# A nanobody against a DUF3942 domain-containing protein from Domibacillus

Target sequence: MEEWKSLLVERVSNIITSKRTTNFEEAALLFEMRFNMLTTEIVEKDASVIKIDRYDGKGASFSILHYQLDLLKTDKAIEVRIGTESNLETIAEVRFENGFAVVEVNTVNKKHYLSEKSIDALFKKAFSVLTKE

Starting nanobody (VHH) sequence: QVQLVESGGGLVQPGGSLRLSCAASGIISRNYLMGWYRQAPGKQRELVARSNRHGITYYADSVKGRFTISRDNDKSTVYLQMNSLKPEDTAVYYCNIIEFSSPVFRGTQSWGQGTQVTVSS

Modelled complex:
């Protein structure tokens, strides 16, 4: 039953994270913390390939080499955009619904709690081009 | 428990410079972010600059090129060098540290009491 306990911990933790995330700044911070965790070994090798930008409470950008994940605050949502500086595509939105931060992925019409797992999946989409041969 | 002590605020004329310091004690986590926020009267608190434990630094767009964050890792001290100050930079500046760990912890934030920066002729 270790696997069901691990799943329980994961699911409850996703709910907790989602419920604690109430605005753009808190969501952006969660993305930033995950980005720092995901890029630790890269930064130790060459910090110059990593870039983080913040735009006065309106946006954030997380880059590895020329590829990036951007957050853009709008009136109703936080758009998640991926690609390069000159060619960004919106792939998801973060919305605040019923006391929870949720991620809605544009192409599959699924909602997930905003969590470490859902954020890691978005970063994977953004940077998977770097892992392909 | 993390304690943060800010210093270096004051009154300065436009175009002037100030250097803020923030000393942190009691950091437990191996992963942390240290930085500066500011809050002007009637406005929300906003990020100014942040550094992670690996020395990656980033800035709000409004201060890029004018402000520089730096750290003394051995003392857990973070500095904010503020150059070419403008009246719009007038605010209370707060030191902030965020301790976090993977996979599911959102982090624990600690705040200083703030230091006033006033840019006025």
């Amino acid at each position: 039953m270790e696997e069901w306990k691990s799943l329980l911990v994961e699911r409850v933790s996703n709910i907790i994270t989602s419920k604690r995330t109430t605005n753009f700044e808190e969501a952006a911070l969660l993305f930033e913390m995950r980005f720092n965790m995901l890029t630790t070994e890269i930064v130790e090798k060459d910090a110059s390939v990593i870039k983080i930008d913040r735009y006065d409470g309106k946006g954030a950008s997380f880059s590895i080499l020329h590829y990036q994940l951007d957050l853009l605050k709008t009136d109703k949502a936080i758009e998640v955009r991926i690609g390069t500086e000159s060619n960004l595509e919106t792939i998801a939105e973060v919305r605040f619904e019923n006391g929870f931060a949720v991620v809605e992925v544009n192409t599959v019409n699924k909602k997930h709690y905003l969590s470490e797992k859902s954020i890691d999946a978005l970063f994977k989409k953004a940077f998977s081009v770097l892992t392909k041969e | 428990q993390v304690q943060l002590v800010e210093s270096g605020g004051g009154l300065v004329q436009p175009g002037g410079s100030l250097r803020l310091s923030c000393a942190a004690s009691g950091i437990i986590s191996r992963n942390y972010l240290m930085g500066w926020y500011r809050q002007a009267p009637g406005k929300q608190r906003e990020l100014v600059a942040r550094s992670n434990r690996h020395g990656i630094t980033y800035y709000a767009d409004s201060v890029k090129g004018r402000f520089t964050i730096s750290r003394d890792n051995d003392k857990s001290t973070v500095y904010l060098q503020m150059n070419s100050l403008k009246p719009e930079d007038t605010a209370v500046y707060y030191c902030n540290i965020i301790e976090f760990s993977s996979p599911v912890f959102r982090g624990t934030q600690s705040w200083g009491q703030g230091t006033q920066v006033t840019v006025s002729s």

## The site

The site is largely helical. One stretch of the target presents Leu29, Leu30, Met33 and Met37 beside the polar Glu32 and Asn36, and continues to Thr40 and Val43. Strand residues Ile50, Ile52, Asp53 and Arg54 form one flank, and helical Ile16, Thr17, Arg20 and Glu116 the other. The starting nanobody directs CDR2 toward Asn36 and the strand, and CDR3 toward the methionines and Glu116.

Residues are numbered sequentially along each chain, without an antibody numbering scheme, and all mutations are in the nanobody. Structures and binding changes alike come from computational prediction, with nothing measured in the laboratory. Each design is built on and compared with the reference, the best design up to that point.

## The contacts along the central helix

With Y58Q/I98L, the modelled interface deteriorates sharply. In the reference, Tyr58 of CDR2 hydrogen-bonds to target Glu32 and lies against Ile52 and Arg54, while Ile98 of CDR3 rests on target Leu29 and Met33. The variant cannot be placed reliably, so its contacts are unknown. Losing the broad aromatic face is a plausible cause, but the mutations are not separated here.

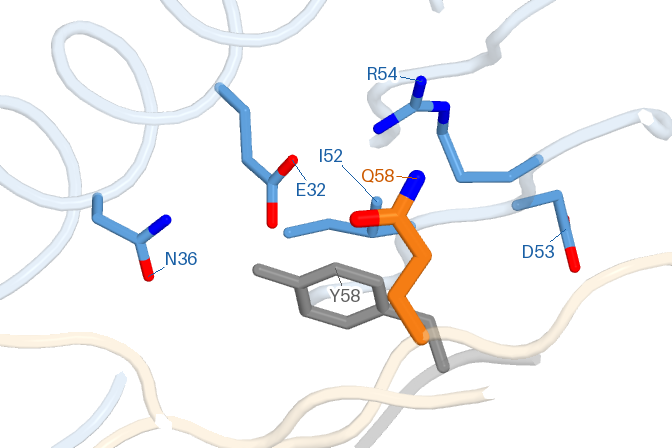
Y58Q laid onto the reference pose near target Glu32, Ile52 and Arg54; in the close-ups, old side chains are gray, new ones orange and target residues blue. Dashes in these pictures mark polar contacts in a single prediction; a bond that most other predictions lack is treated as absent in the text.

L33I/S102R/F105Y is predicted to bind far worse. Beforehand, Leu33 of CDR1 touches target Glu32, while in CDR3 Ser102 meets target Met37 and the backbone of Phe105 hydrogen-bonds to target Glu116. No dependable complex emerges afterwards, and the loss cannot be assigned to any one mutation.

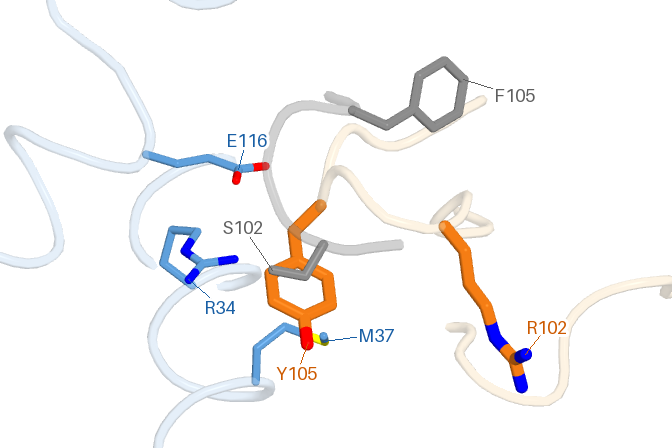
F105Y and S102R laid onto the reference pose, with target Arg34, Met37 and Glu116.

F100Y/G107L, in CDR3, outperforms the reference in silico and takes its place. Tyr100 keeps the phenylalanine's contact with target Met33 and Met37, exchanges Asn36 for Leu30, and adds a hydrogen bond to Glu116. Leu107 covers target Leu29 and Met33, where glycine made no lasting contact. Nanobody Val104 and Phe105 also reach target Ile16 and Thr17, although the salt bridge from nanobody Arg50 to target Glu32 and some framework contacts lapse. Fuller burial of the hydrophobic patch and the added hydroxyl may both contribute.

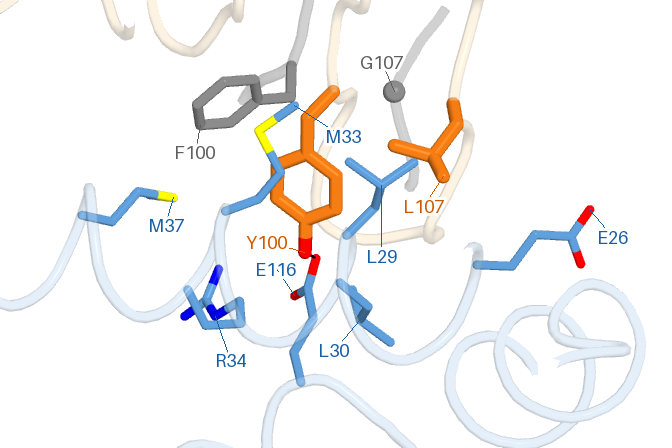
F100Y and G107L with target Leu29, Leu30, Met33, Met37 and Glu116.

## The edges of the CDR loops

Y32W leaves the modelled interface essentially unchanged, and Tyr32 is retained. This CDR1 tyrosine only grazes target Met33, and tryptophan makes no persistent contact. The larger ring appears to be accommodated without adding useful surface.

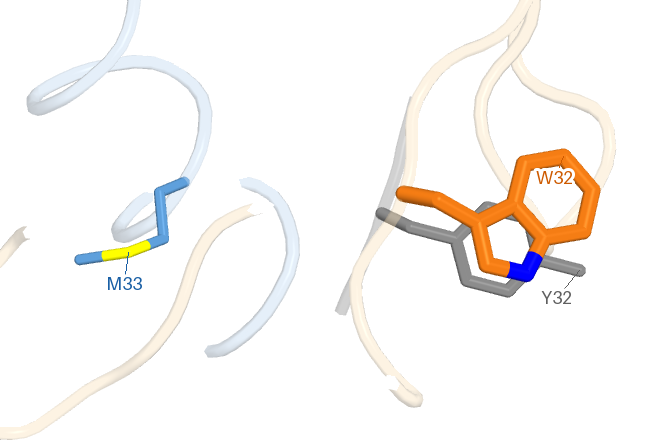
Y32W beside target Met33.

N31I/V104Q is expected to reduce affinity greatly. In the reference, Asn31 of CDR1 brushes target Met37, and Val104 of CDR3 leans on target Ile16. The pair makes one position greasier and the other more polar, but without a trustworthy pose, contacts cannot show which matters.

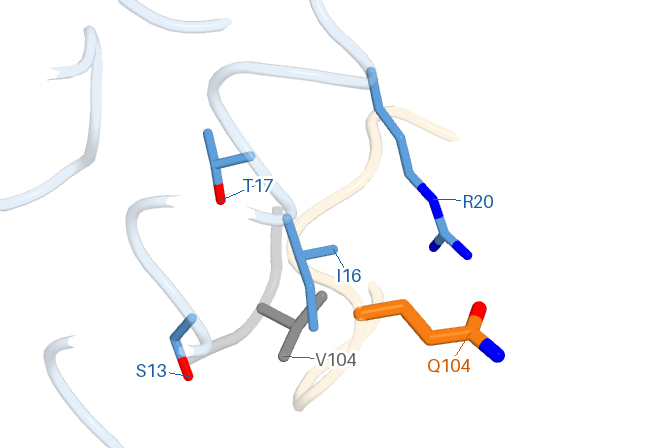
V104Q with target Ser13, Ile16, Thr17 and Arg20.

Y59N/I98L/V104I performs about as well as the reference in silico and is not carried forward. At position 59 in CDR2, a marginal contact with target Arg54 disappears. Leu98 holds target Leu29 but lets go of Met33, while Ile104 keeps target Ile16 and extends to Ser13. Small gains and losses may cancel. Since I98L is tolerated here, Y58Q becomes the likelier cause of the earlier Y58Q/I98L result, though the background differs.

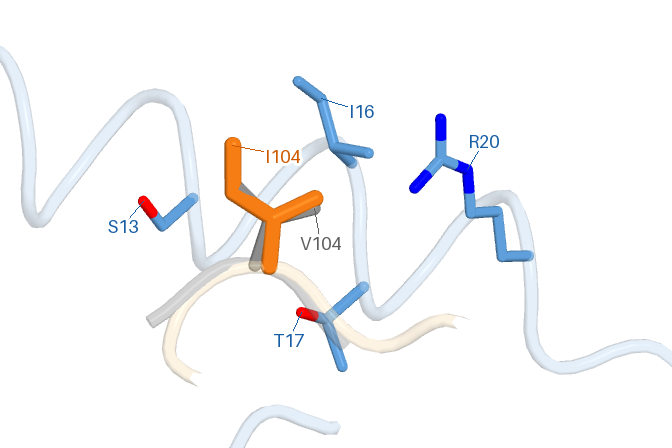
V104I with target Ser13, Ile16, Thr17 and Arg20.

The CDR2 pair N52V/I56V is predicted to bind much worse. Nanobody Asn52 hydrogen-bonds to target Asn36, whereas valine can only rest against it. Val56 retains the isoleucine's contacts with target Ile50 and Ile52 and adds Val43, and nanobody Arg50 regains its salt bridge to target Glu32. The lost hydrogen bond is therefore the more probable cause: covering an amide without offering it a partner tends to be costly.

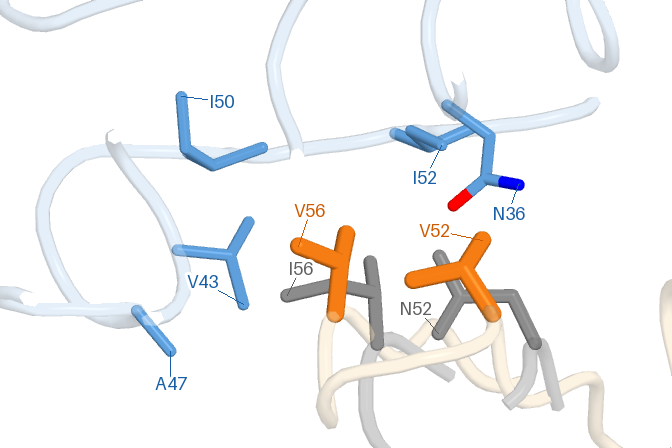
N52V and I56V with target Asn36, Val43, Ile50 and Ile52.

H54I/Y59H, also in CDR2, underperforms by a wide margin in silico. His54 had been touching target Val43, and Tyr59 skimming target Arg54. Isoleucine might seem a natural neighbour for valine, but it cannot pair with the nearby polar side chains of target Asn36 and Thr40. That explanation is tentative, because the variant's placement is uncertain and both positions change together.

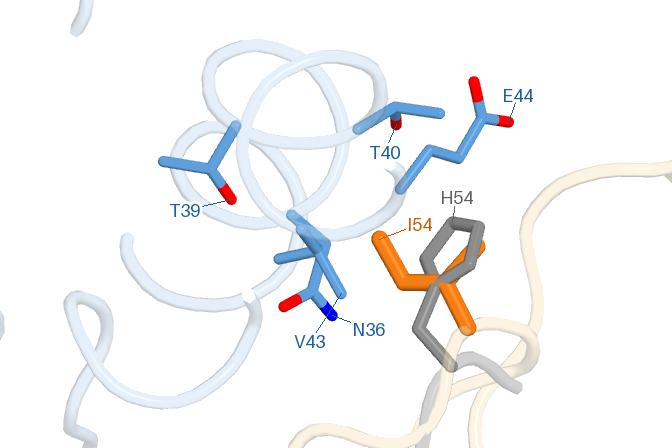
H54I with target Asn36, Thr39, Thr40, Val43 and Glu44.

## The CDR3 tip and the Glu116 flank

With F105S, the modelled interface improves, and this design becomes the reference. Phe105 lay on target Thr17 and Leu30, its backbone bonded to Arg20. Serine gives up Leu30 and that bond, but hydrogen-bonds to target Thr17 and Glu116, and the backbone of nanobody Val104 now bonds to Thr17 as well. This pocket seems better served by a polar, non-aromatic side chain than by a bulky ring.

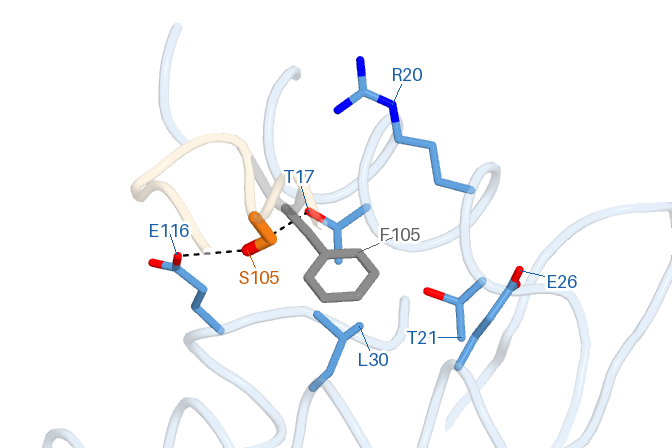
F105S with target Thr17, Arg20, Leu30 and Glu116.

R53S/V104D/S105K is expected to enhance affinity, and all three mutations are carried forward. Position 53 in CDR2 stays clear of the target either way. Lys105 trades the serine's hydrogen bonds for a salt bridge with target Glu116, and the backbones of Asp104 and Lys105 engage target Arg20, replacing the bond from Val104 to Thr17. Nanobody Lys64 pairs with target Asp53, while Tyr100 moves against target Glu116 and away from Arg34 and Met37. Better charge matching is a reasonable explanation, though no mutation is isolated.

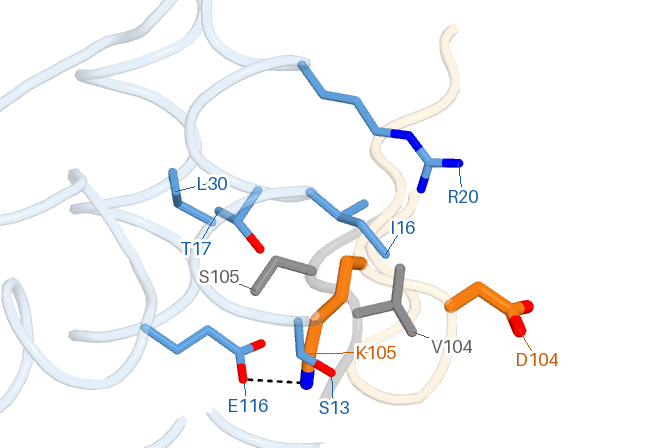
V104D and S105K with target Thr17, Arg20, Leu30 and Glu116.

Y100R is predicted to bind far worse, and the tyrosine stays. Arginine forms a salt bridge with target Glu116 but abandons the ring's contacts with Leu30 and Met33. Nanobody Ile98 also loses target Met33, Ser102 its hydrogen bond to Glu116, and Asp104 its backbone bond to Arg20. With Lys105 already serving the glutamate, another cation probably cannot repay the lost hydrophobic packing.

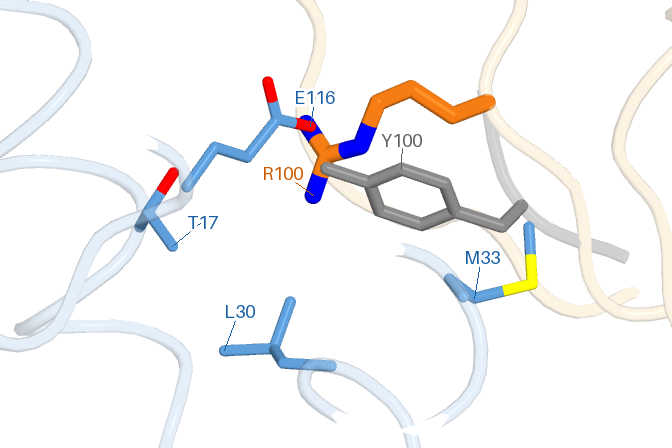
Y100R with target Thr17, Leu30, Met33 and Glu116.

## Around Met33 and Thr40

Y32L causes the modelled interface to deteriorate markedly. Like tyrosine, leucine makes only glancing contact with target Met33, now also with Asn36, and nanobody Lys105 picks up target Ser13. These contacts do not explain the loss. Since tryptophan was tolerated, an aromatic ring here may support the nanobody's own loops.

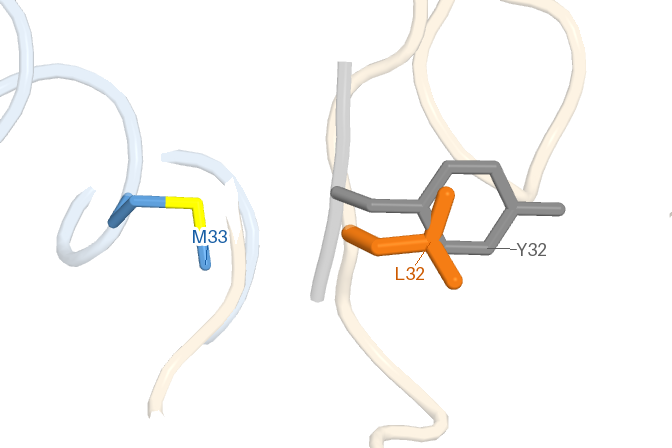
Y32L beside target Met33.

H54N outperforms the reference in silico and is adopted. By this stage, His54 hydrogen-bonds to target Thr40 and the backbone of Asn36, and touches Asn36, Thr40 and Val43. Asparagine preserves all of this except the packing against Asn36. With no new contact to account for the gain, one possibility is that the compact amide makes the same bonds with less crowding. Isoleucine, tried earlier, could make neither.

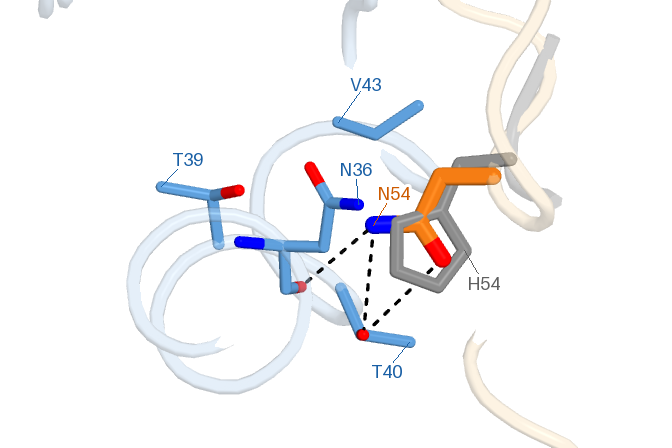
H54N with target Asn36, Thr39, Thr40 and Val43.

On the Asn54 background, Y100R is expected to reduce affinity steeply. Arginine again bridges to target Glu116 at the expense of Leu30 and Met33, and nanobody Ile98 and Ser102 lose the same contacts as before. Even a new salt bridge from nanobody Asp104 to target Arg20 does not compensate, which strengthens the inference that position 100 needs a ring.

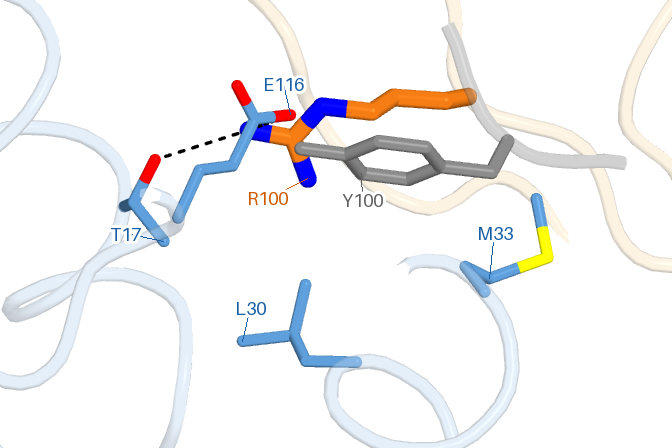
Y100R in the Asn54 design, with target Thr17, Leu30, Met33 and Glu116.

Y32S underperforms badly in silico. Serine, like tyrosine, scarcely reaches target Met33, so direct contacts again offer no explanation. Neither an aliphatic side chain nor a small hydroxyl-bearing one substitutes for the ring, consistent with a structural role for aromatic bulk.

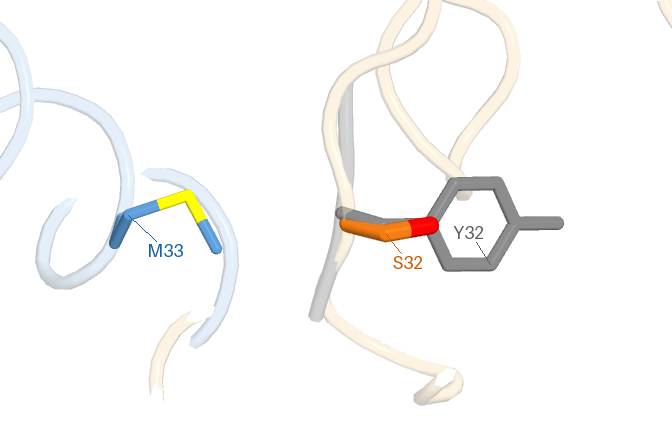
Y32S beside target Met33.

## The surfaces at Leu29 and Glu32

For R30K/I98T/R106D, the modelled interface deteriorates severely. Position 30 in CDR1 remains out of contact. Thr98 still meets target Leu29 and Met33, but brings a hydroxyl to that nonpolar surface. Asp106 turns an arginine's like-charge approach to target Arg20 into a salt bridge, while nanobody Asp104 loses its backbone bond to Arg20 and Asn31 leaves target Met37. Polarity at 98 or a rearranged loop could outweigh the new ion pair; the combination leaves this unresolved.

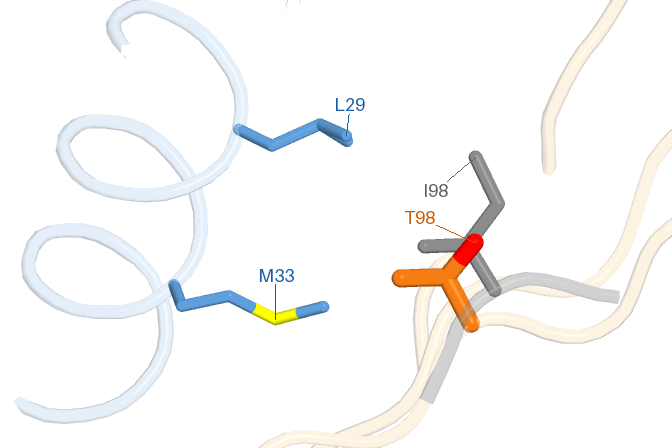
I98T with target Leu29 and Met33.

Y58G is predicted to bind worse, and the reference stands. Glycine forfeits the tyrosine's hydrogen bond to target Glu32 and its packing on Glu32, Ile52 and Arg54. Together with the earlier glutamine design, this suggests that the ring usefully spans the target's helix and strand.

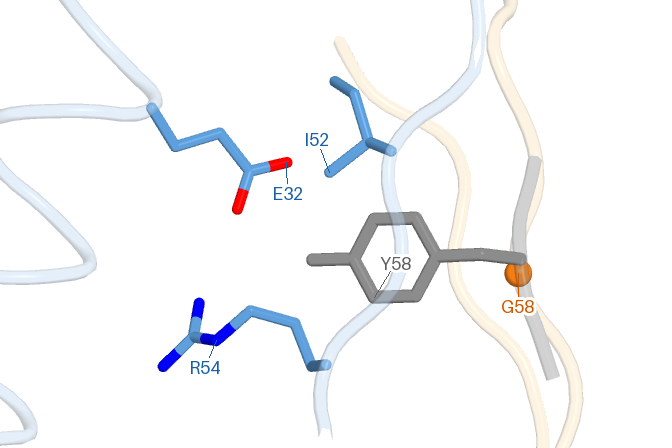
Y58G with target Glu32, Ile52 and Arg54.

## The assembled interface

The best design overall carries R53S/H54N/F100Y/V104D/F105K/G107L. It is predicted to bind far better than the starting nanobody, with a confidently modelled interface.

Final nanobody sequence: QVQLVESGGGLVQPGGSLRLSCAASGIISRNYLMGWYRQAPGKQRELVARSNSNGITYYADSVKGRFTISRDNDKSTVYLQMNSLKPEDTAVYYCNIIEYSSPDKRLTQSWGQGTQVTVSS

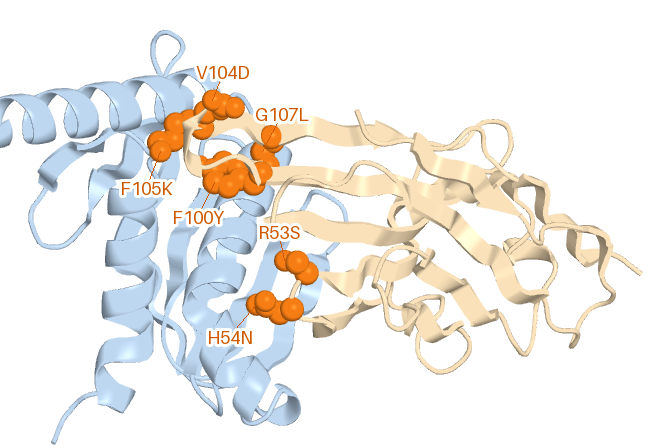
The whole final complex, with the target pale blue, the nanobody pale orange and side chains that differ from the start as orange spheres.

## What the target wants from a binder

The predictions favor hydrophobic cover for target Leu29, Leu30 and Met33, supplied by Ile98, Tyr100 and Leu107 of CDR3. Position 100 does best with tyrosine, which combines a ring with a hydrogen bond to target Glu116. That glutamate also suits a polar or positive side chain at 105, together with Ser102, while the loop backbone at 104 meets target Arg20.

In CDR2, they favor hydrogen-bonding amides at 52 and 54 for target Asn36 and Thr40, an aliphatic residue at 56 against target Val43, Ile50 and Ile52, and tyrosine at 58. Nanobody Arg50 and Lys64 complement target Glu32 and Asp53. In CDR1, position 32 should stay aromatic despite its slight contact.

The changes to avoid are arginine at 100, removal of the ring at 32 or 58 and, less certainly, nonpolar residues at 52 or 54 and a polar one at 98. In these models, a new salt bridge does not make up for giving away the hydrophobic centre of the interface.